Editing a nanobody against a Lar family protein

The target is a Lar family restriction alleviation protein from Eubacteriales.

Target sequence: MSVKIPTICPYCGGKVIFTDSAVLYGGKSYGDIYLCTNCNASVGVHNGTRRPLGTLANSVLKLKRQEVHRVFDGWWKAQKLGHGEAYRWLAGQMKLPVHRTHIGQFDMVQCEQTIQAVYAAQTEKEAA

Starting nanobody, numbered sequentially rather than by an antibody scheme: EVQLVESGGGLVQAGGSLRLSCVASGITFGDGNNAWYRQPPGNERDWVATIAGTLTYYADSVKGRFTVSRDNAKNTLYLQMNSLEPEDTATYYCWDYDNKIWGQGTLVTVSS

Predicted complex (target, then binder):
Amino acid sequence: MSVKIPTICPYCGGKVIFTDSAVLYGGKSYGDIYLCTNCNASVGVHNGTRRPLGTLANSVLKLKRQEVHRVFDGWWKAQKLGHGEAYRWLAGQMKLPVHRTHIGQFDMVQCEQTIQAVYAAQTEKEAA
Amino acid sequence: EVQLVESGGGLVQAGGSLRLSCVASGITFGDGNNAWYRQPPGNERDWVATIAGTLTYYADSVKGRFTVSRDNAKNTLYLQMNSLEPEDTATYYCWDYDNKIWGQGTLVTVSS
């Protein structure tokens, strides 16, 4: 992953700090995060590191990325594809290089495009 | 040598107050990201409060009762604990995110 360490929030311009996710969850920790101190946009890190898992996300984008994972992962696992095969397919649908095809880095538009591409693929299978 | 040394723990009755201190040497707290954690007997270490620059954050269980602060002239982090409950019984640890350093802890026992 070549995601840059966030220092400024893309949503509100607030300062980003590295801290315990317990800050967001009233004391329950799910590891460390980068957190916008103004709007609470956040992103987790690779276990035991300070490397972000993706770009900073507000609550709306987090939920959308979770939806994308449910739809996309459910589909390619049902198709019995490998992880690499699935992401090569997605790269083709999104017209991106494979190394830039990471759902954790997708914006709202890319998330919706992924969902629509999966549904289109499902509809083609049902019609055949 | 970098050290964080907590003090101010002890035995207190429910409803009482304590002020914990954490003195840093070898580093400067400044506007950094510092926190208090606590470890109840037989349990995992839990986050209590964070001060980052001028912003403060609190666990739901201590909100309204505990106040984290920092005195840069004394290079000291504080935790003012009011309205203490038996559930607050734990070893309290000072943490510095920038340098990844823990203190040795100070025991707080709240009796009913």
């Amino acid at each position: 992953m070549s995601v840059k360490i966030p220092t400024i929030c893309p949503y509100c311009g607030g300062k980003v700090i590295f801290t315990d996710s317990a800050v967001l969850y009233g004391g329950k920790s799910y590891g460390d995060i980068y957190l916008c101190t103004n709007c609470n946009a956040s992103v987790g890190v690779h276990n035991g590191t300070r490397r972000p898992l993706g770009t900073l996300a507000n609550s709306v984008l987090k939920l959308k990325r979770q939806e994308v994972h449910r739809v996309f992962d459910g589909w390619w696992k049902a198709q019995k594809l490998g992880h690499g095969e699935a992401y090569r397919w997605l790269a083709g649908q999104m017209k991106l290089p494979v190394h830039r095809t990471h759902i954790g880095q997708f914006d709202m538009v890319q998330c919706e495009q992924t969902i629509q591409a999966v549904y289109a693929a499902q509809t083609e299978k049902e019609a055949a | 040598e970098v050290q964080l040394v907590e003090s101010g723990g002890g035995l207190v009755q429910a409803g009482g107050s304590l002020r914990l201190s954490c003195v840093a040497s070898g580093i400067t707290f400044g506007d950094g990201n510092n926190a208090w954690y606590r470890q109840p007997p037989g349990n995992e270490r839990d986050w209590v409060a964070t001060i980052a620059g001028t912003l403060t954050y609190y666990a739901d269980s201590v909100k309204g009762r505990f106040t984290v602060s920092r005195d840069n002239a004394k290079n000291t982090l504080y935790l003012q604990m009011n309205s203490l409950e038996p559930e607050d019984t734990a070893t309290y640890y000072c943490w510095d995110y920038d340098n990844k350093i823990w203190g040795q802890g100070t025991l707080v026992t709240v009796s009913s």

Every structure and outcome here is a prediction, and none comes from a measurement.

Trial 1. Q: What does Y57L+K100D, spanning the nanobody's CDR2 and CDR3 loops, do to the starting design? A: It is predicted to be severely damaging. Beforehand, binder Y57 rests against target V23, and binder K100 lies alongside target R50 despite their shared positive charge. The variant cannot be placed reliably on the target, so there are no new contacts to show which edit is responsible. The starting design remains the incumbent.

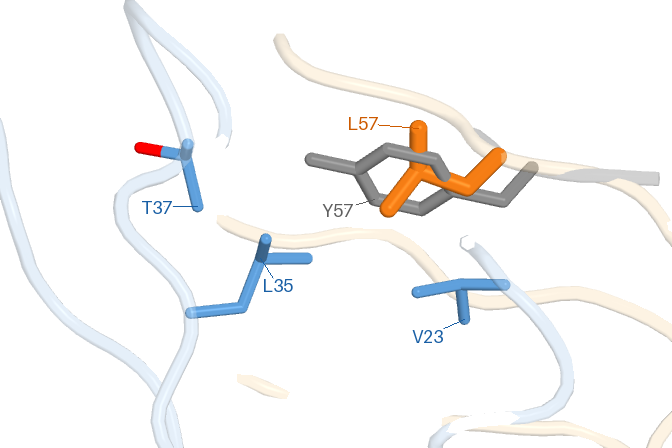
Y57L near target V23, L35 and T37, with the old side chain gray, the new one orange and target residues blue. These views use one predicted model apiece and draw its polar contacts as dashes; only those that persist from model to model count as bonds in the text.

Trial 2. Q: How does Y57W fare? A: Predicted affinity increases. Where tyrosine reaches only target V23, tryptophan also meets target I17 and T37. Its broader ring system probably covers more of the nonpolar surface these side chains offer. Y57W is carried forward in the new incumbent.

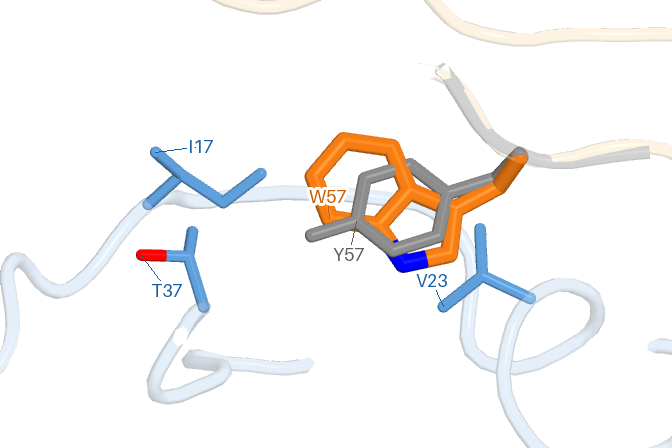
Y57W with target I17, V23 and T37.

Trial 3. Q: What follows from L55I+Y97V, in CDR2 and CDR3? A: The calculation strongly disfavors it. In the incumbent, binder L55 touches target T37. Binder Y97 lies across target F18, T19 and D20, hydrogen bonds to the D20 backbone, and uses its own backbone to bond with target R50. No dependable complex emerges after the edits. Losing so well connected a ring is a plausible cause, although L55I may contribute.

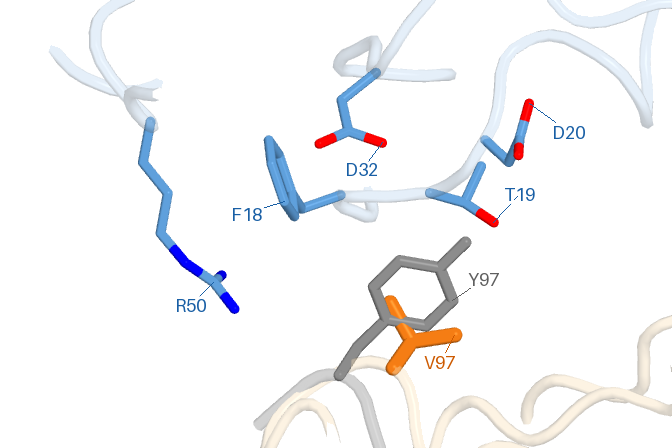
Y97V with target F18, T19, D20, D32 and R50.

Trial 4. Q: Does W57Y+K100Q help or hurt? A: It is expected to hurt. Binder position 57 gives up target I17 and T37, keeping only V23. Binder Q100 just grazes target F18 and R50, and the bond from the binder's Y97 backbone to R50 disappears. Trial 2 suggests that surrendering the tryptophan accounts for at least part of the decline.

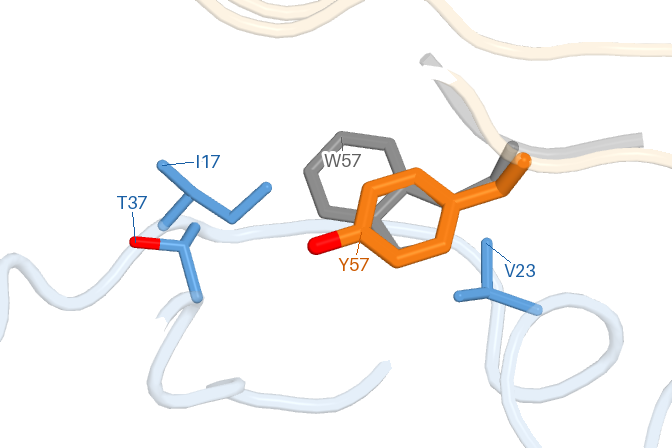
W57Y beside target I17, V23 and T37.

Trial 5. Q: What about N33T, in CDR1? A: Predicted affinity decreases. Binder N33 hydrogen bonds to the backbone of F18, in a target strand, whereas threonine only brushes target I17, F18 and T19. Threonine can form hydrogen bonds too, but its hydroxyl sits closer to the main chain and probably cannot stand in for the amide.

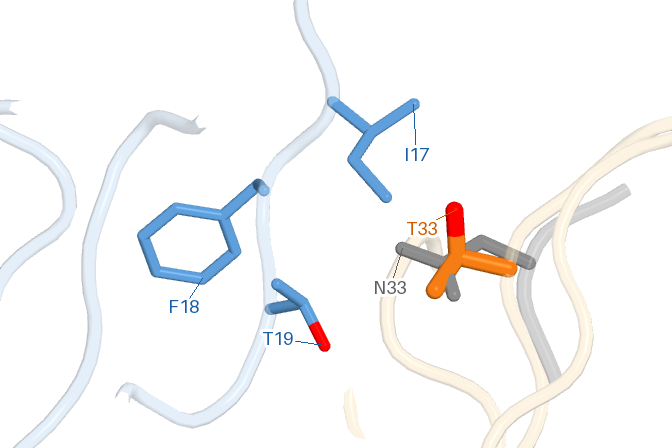
N33T with target I17, F18 and T19.

Trial 6. Q: What happens with Y97L alone? A: This edit is expected to hurt badly. The tyrosine engages target F18, T19, D20 and R50, while the leucine variant finds no convincing binding arrangement. Hydrophobic character alone seems insufficient at binder position 97, where leucine offers neither a flat ring nor a polar group.

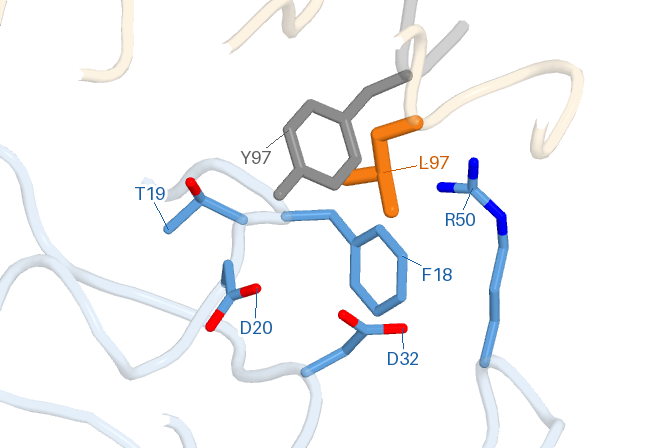
Y97L among target F18, T19, D20, D32 and R50.

Trial 7. Q: How does T50S+Y97N, in CDR2 and CDR3, compare with the incumbent? A: It is disfavored by the calculation. Binder T50 lightly touches target T19 and V23, and serine keeps only the V23 touch. Binder N97 replaces the tyrosine's contacts with a hydrogen bond to target T19, and the nanobody shifts. Its N33 bonds to target T19 instead of F18, its W47 trades target A22 for G26, and its T54 gains a backbone-to-backbone bond with target T37. Binder Y37 loses its bond to target D20. The new contacts apparently do not repay the losses.

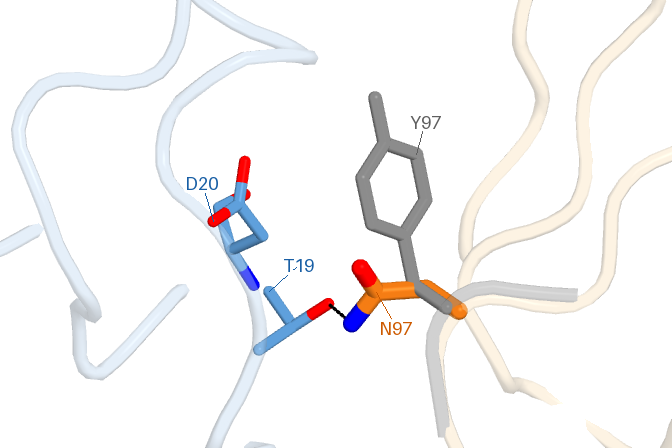
Y97N with target T19 and D20, the old binder overlaid on the new pose.

Trial 8. Q: What does K100Q do by itself? A: It is predicted to be tolerated, with essentially no change, and the incumbent stays. Glutamine removes a positive charge beside target R50 but only skims R50 and target F18. Reduced repulsion may offset reduced contact. This also points to W57Y as the costly edit in trial 4.

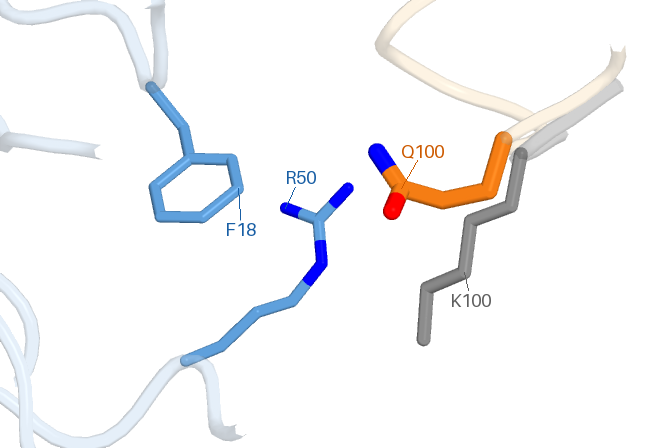
K100Q beside target F18 and R50.

Trial 9. Q: And Y97N by itself? A: The edit is predicted to be damaging. Asparagine hydrogen bonds to the backbone of target F18 but gives up the tyrosine's wide footprint. Binder N33 gains a bond to target T19 and binder W47 reaches target G26, while binder K100 comes away from target R50. A small polar residue seems a poor substitute for the ring, even with binder T50 intact.

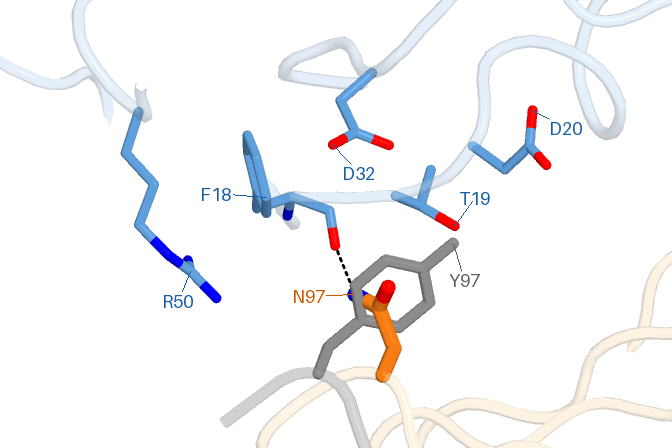
Y97N with target F18, T19, D20, D32 and R50.

Trial 10. Q: Where does A59K, in CDR2, lead? A: It is expected to help. Alanine scarcely reaches the target loop at G26 and G27, whereas lysine settles against G27. Glycine leaves the backbone accessible, and lysine's long hydrocarbon stem may lie along it. No salt bridge appears, so reach is a likelier explanation than charge. A59K joins Y57W in the incumbent.

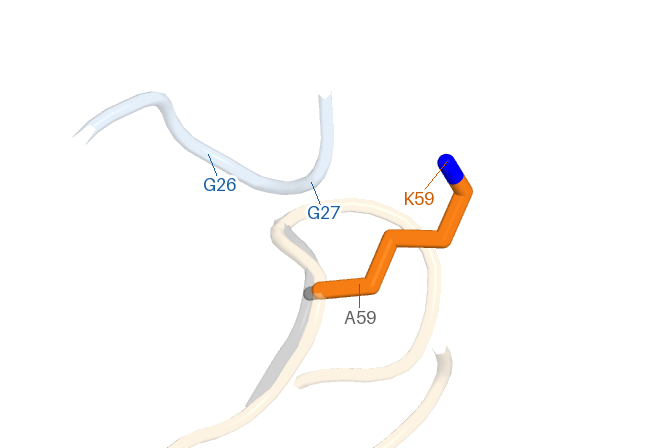
A59K beside target G26 and G27.

Trial 11. Q: What is the effect of N33D? A: Predicted affinity decreases sharply. The incumbent bonds through N33 to the backbone of target F18, but the variant has no trustworthy placement. Aspartate has nearly the same shape, yet it is negative and lacks the amide's hydrogen bond donor. Either difference could matter next to a backbone carbonyl.

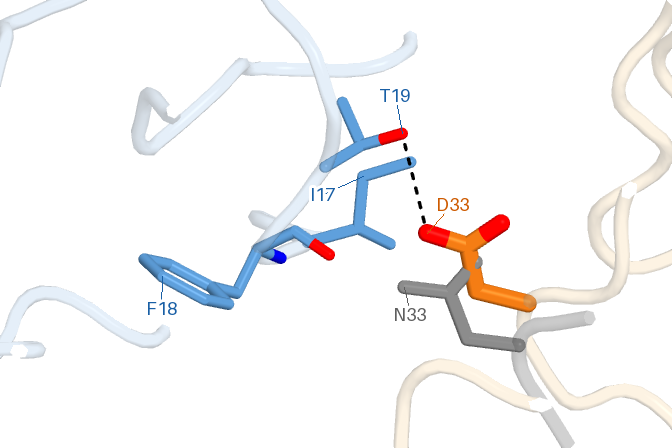
N33D near target I17, F18 and T19.

Trial 12. Q: How does CDR3 respond to Y97W+K100E? A: The pair is predicted to be advantageous. Binder W97 loses the tyrosine's hydrogen bond to the target D20 backbone, but spreads over target F18, T19, D20 and D32 and keeps its own backbone bond to target R50. Binder E100 stays against R50 and turns a like-charge encounter into a salt bridge. Both changes make chemical sense, though neither is tested alone. Both enter the incumbent.

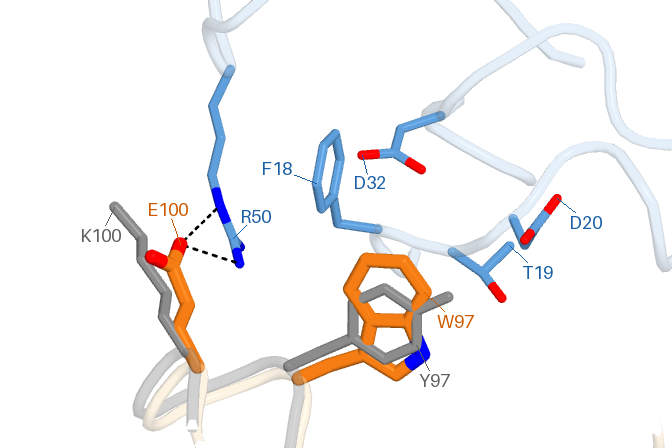
Y97W+K100E with target F18, T19, D20, D32 and R50.

Trial 13. Q: What comes of L55F? A: Predicted affinity holds about level, so the leucine stays. Phenylalanine keeps the contact with target T37 and adds target N38, while binder W57 picks up target L35. The contacts do not explain why these additions bring no gain.

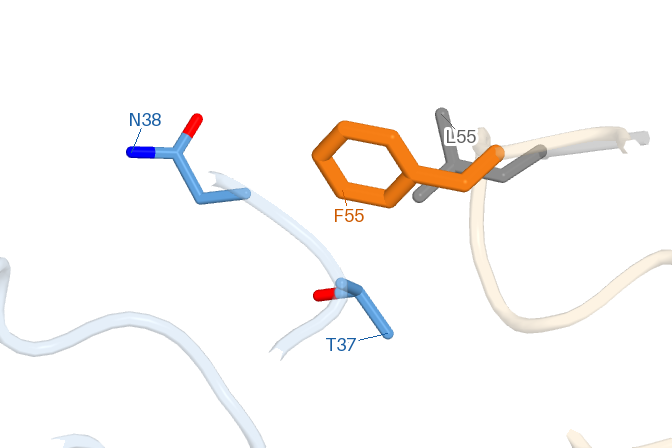
L55F beside target T37 and N38.

Trial 14. Q: Which way does A52L+W97Y go? A: The calculation disfavors it. Binder position 52, in CDR2, meets target I17 as either alanine or leucine. Tyrosine at binder position 97 recovers its bond to the target D20 backbone but no longer lies against D20 and D32, although binder W47 now reaches D20. This fits a preference for tryptophan, but a cost from the bulkier leucine cannot be excluded.

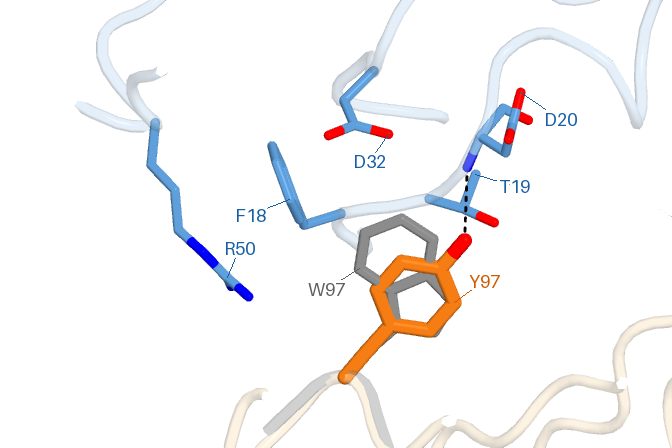
W97Y among target F18, T19, D20, D32 and R50.

Trial 15. Q: What should we expect from T50D+K59S, both in CDR2? A: Heavy damage is predicted. In the incumbent, binder T50 sits just within reach of target T19 and V23, and binder K59 leans on target G27. The variant yields no reliable complex. Aspartate may put a charge where water has poor access, and serine probably forfeits the lysine's reach, but the two effects cannot be separated.

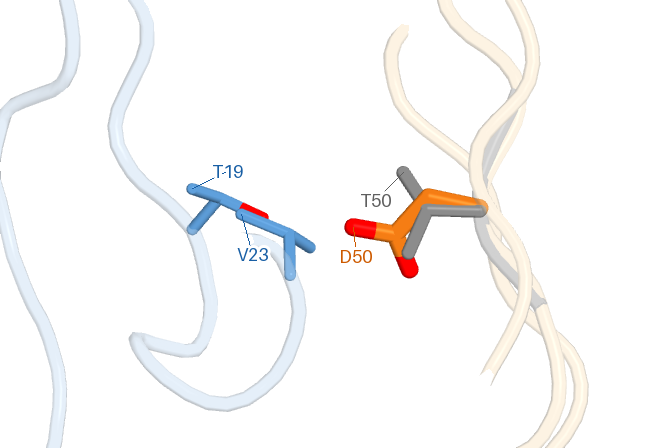
T50D with target T19 and V23, the variant overlaid on the earlier design's pose.

Trial 16. Q: How does the design take N33G? A: The edit is strongly disfavored by the calculation. The hydrogen bond to the backbone of target F18 vanishes with the side chain, and glycine makes no lasting contact in its place. Added flexibility in CDR1 might compound the loss.

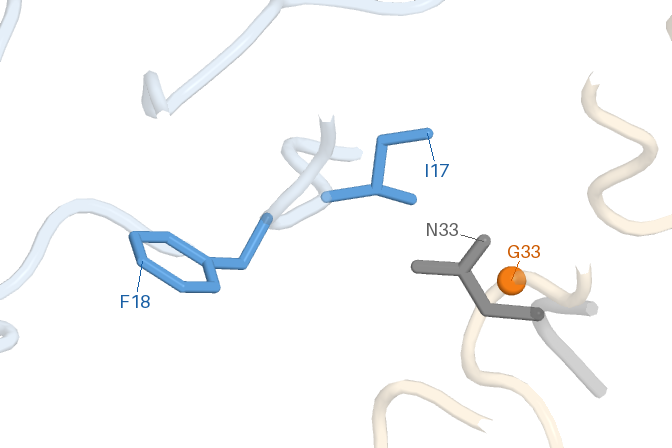
N33G near target I17 and F18.

Trial 17. Q: And what of N33A? A: It is expected to hurt greatly. Alanine only grazes target I17 and F18 and cannot reproduce the asparagine's hydrogen bond. A new bond from the backbone of binder D31 to target K15 does not compensate. Since alanine is less flexible than glycine, the missing amide is the simplest explanation for both results.

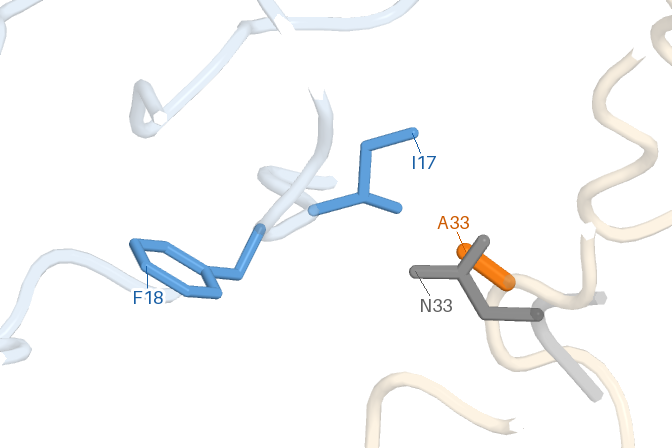
N33A near target I17 and F18.

The best design is the incumbent from trial 12, carrying Y57W+A59K+Y97W+K100E. The calculation favors it by a wide margin over the start, with moderate confidence in its modelled interface.

Final sequence: EVQLVESGGGLVQAGGSLRLSCVASGITFGDGNNAWYRQPPGNERDWVATIAGTLTWYKDSVKGRFTVSRDNAKNTLYLQMNSLEPEDTATYYCWDWDNEIWGQGTLVTVSS

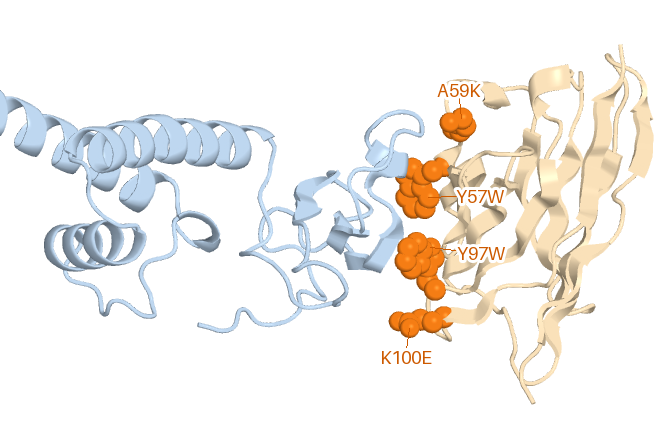
The final complex, with the target pale blue, the binder pale orange and the side chains that differ from the start as orange spheres.

What, then, does this target want from a binder? The predictions favor asparagine at binder position 33, bonded to the backbone of target F18. They also favor broad aromatic side chains: tryptophan at binder position 57 over target I17, V23 and T37, and a ring at binder position 97 across target F18, T19 and D20. The best CDR3 combination tried pairs W97 with E100, which offers target R50 an opposite charge. At binder position 59, they prefer lysine, long enough to reach target G27.

The binder's framework also contributes in the model, with Y37 bonding to target D20, W47 covering target A22, V23 and G27, and D60 pairing backbones with target G26. These positions are never edited, so their preferences remain untested. At binder position 55, leucine and phenylalanine are predicted to serve about equally.

The predictions argue against replacing binder N33 with threonine, aspartate, glycine or alanine, shrinking W57 to tyrosine, or putting leucine or asparagine at position 97. Y57L, K100D, L55I, Y97V, T50S, T50D, A52L and K59S appear only in disfavored pairs, so they call for caution, though their individual effects are unknown.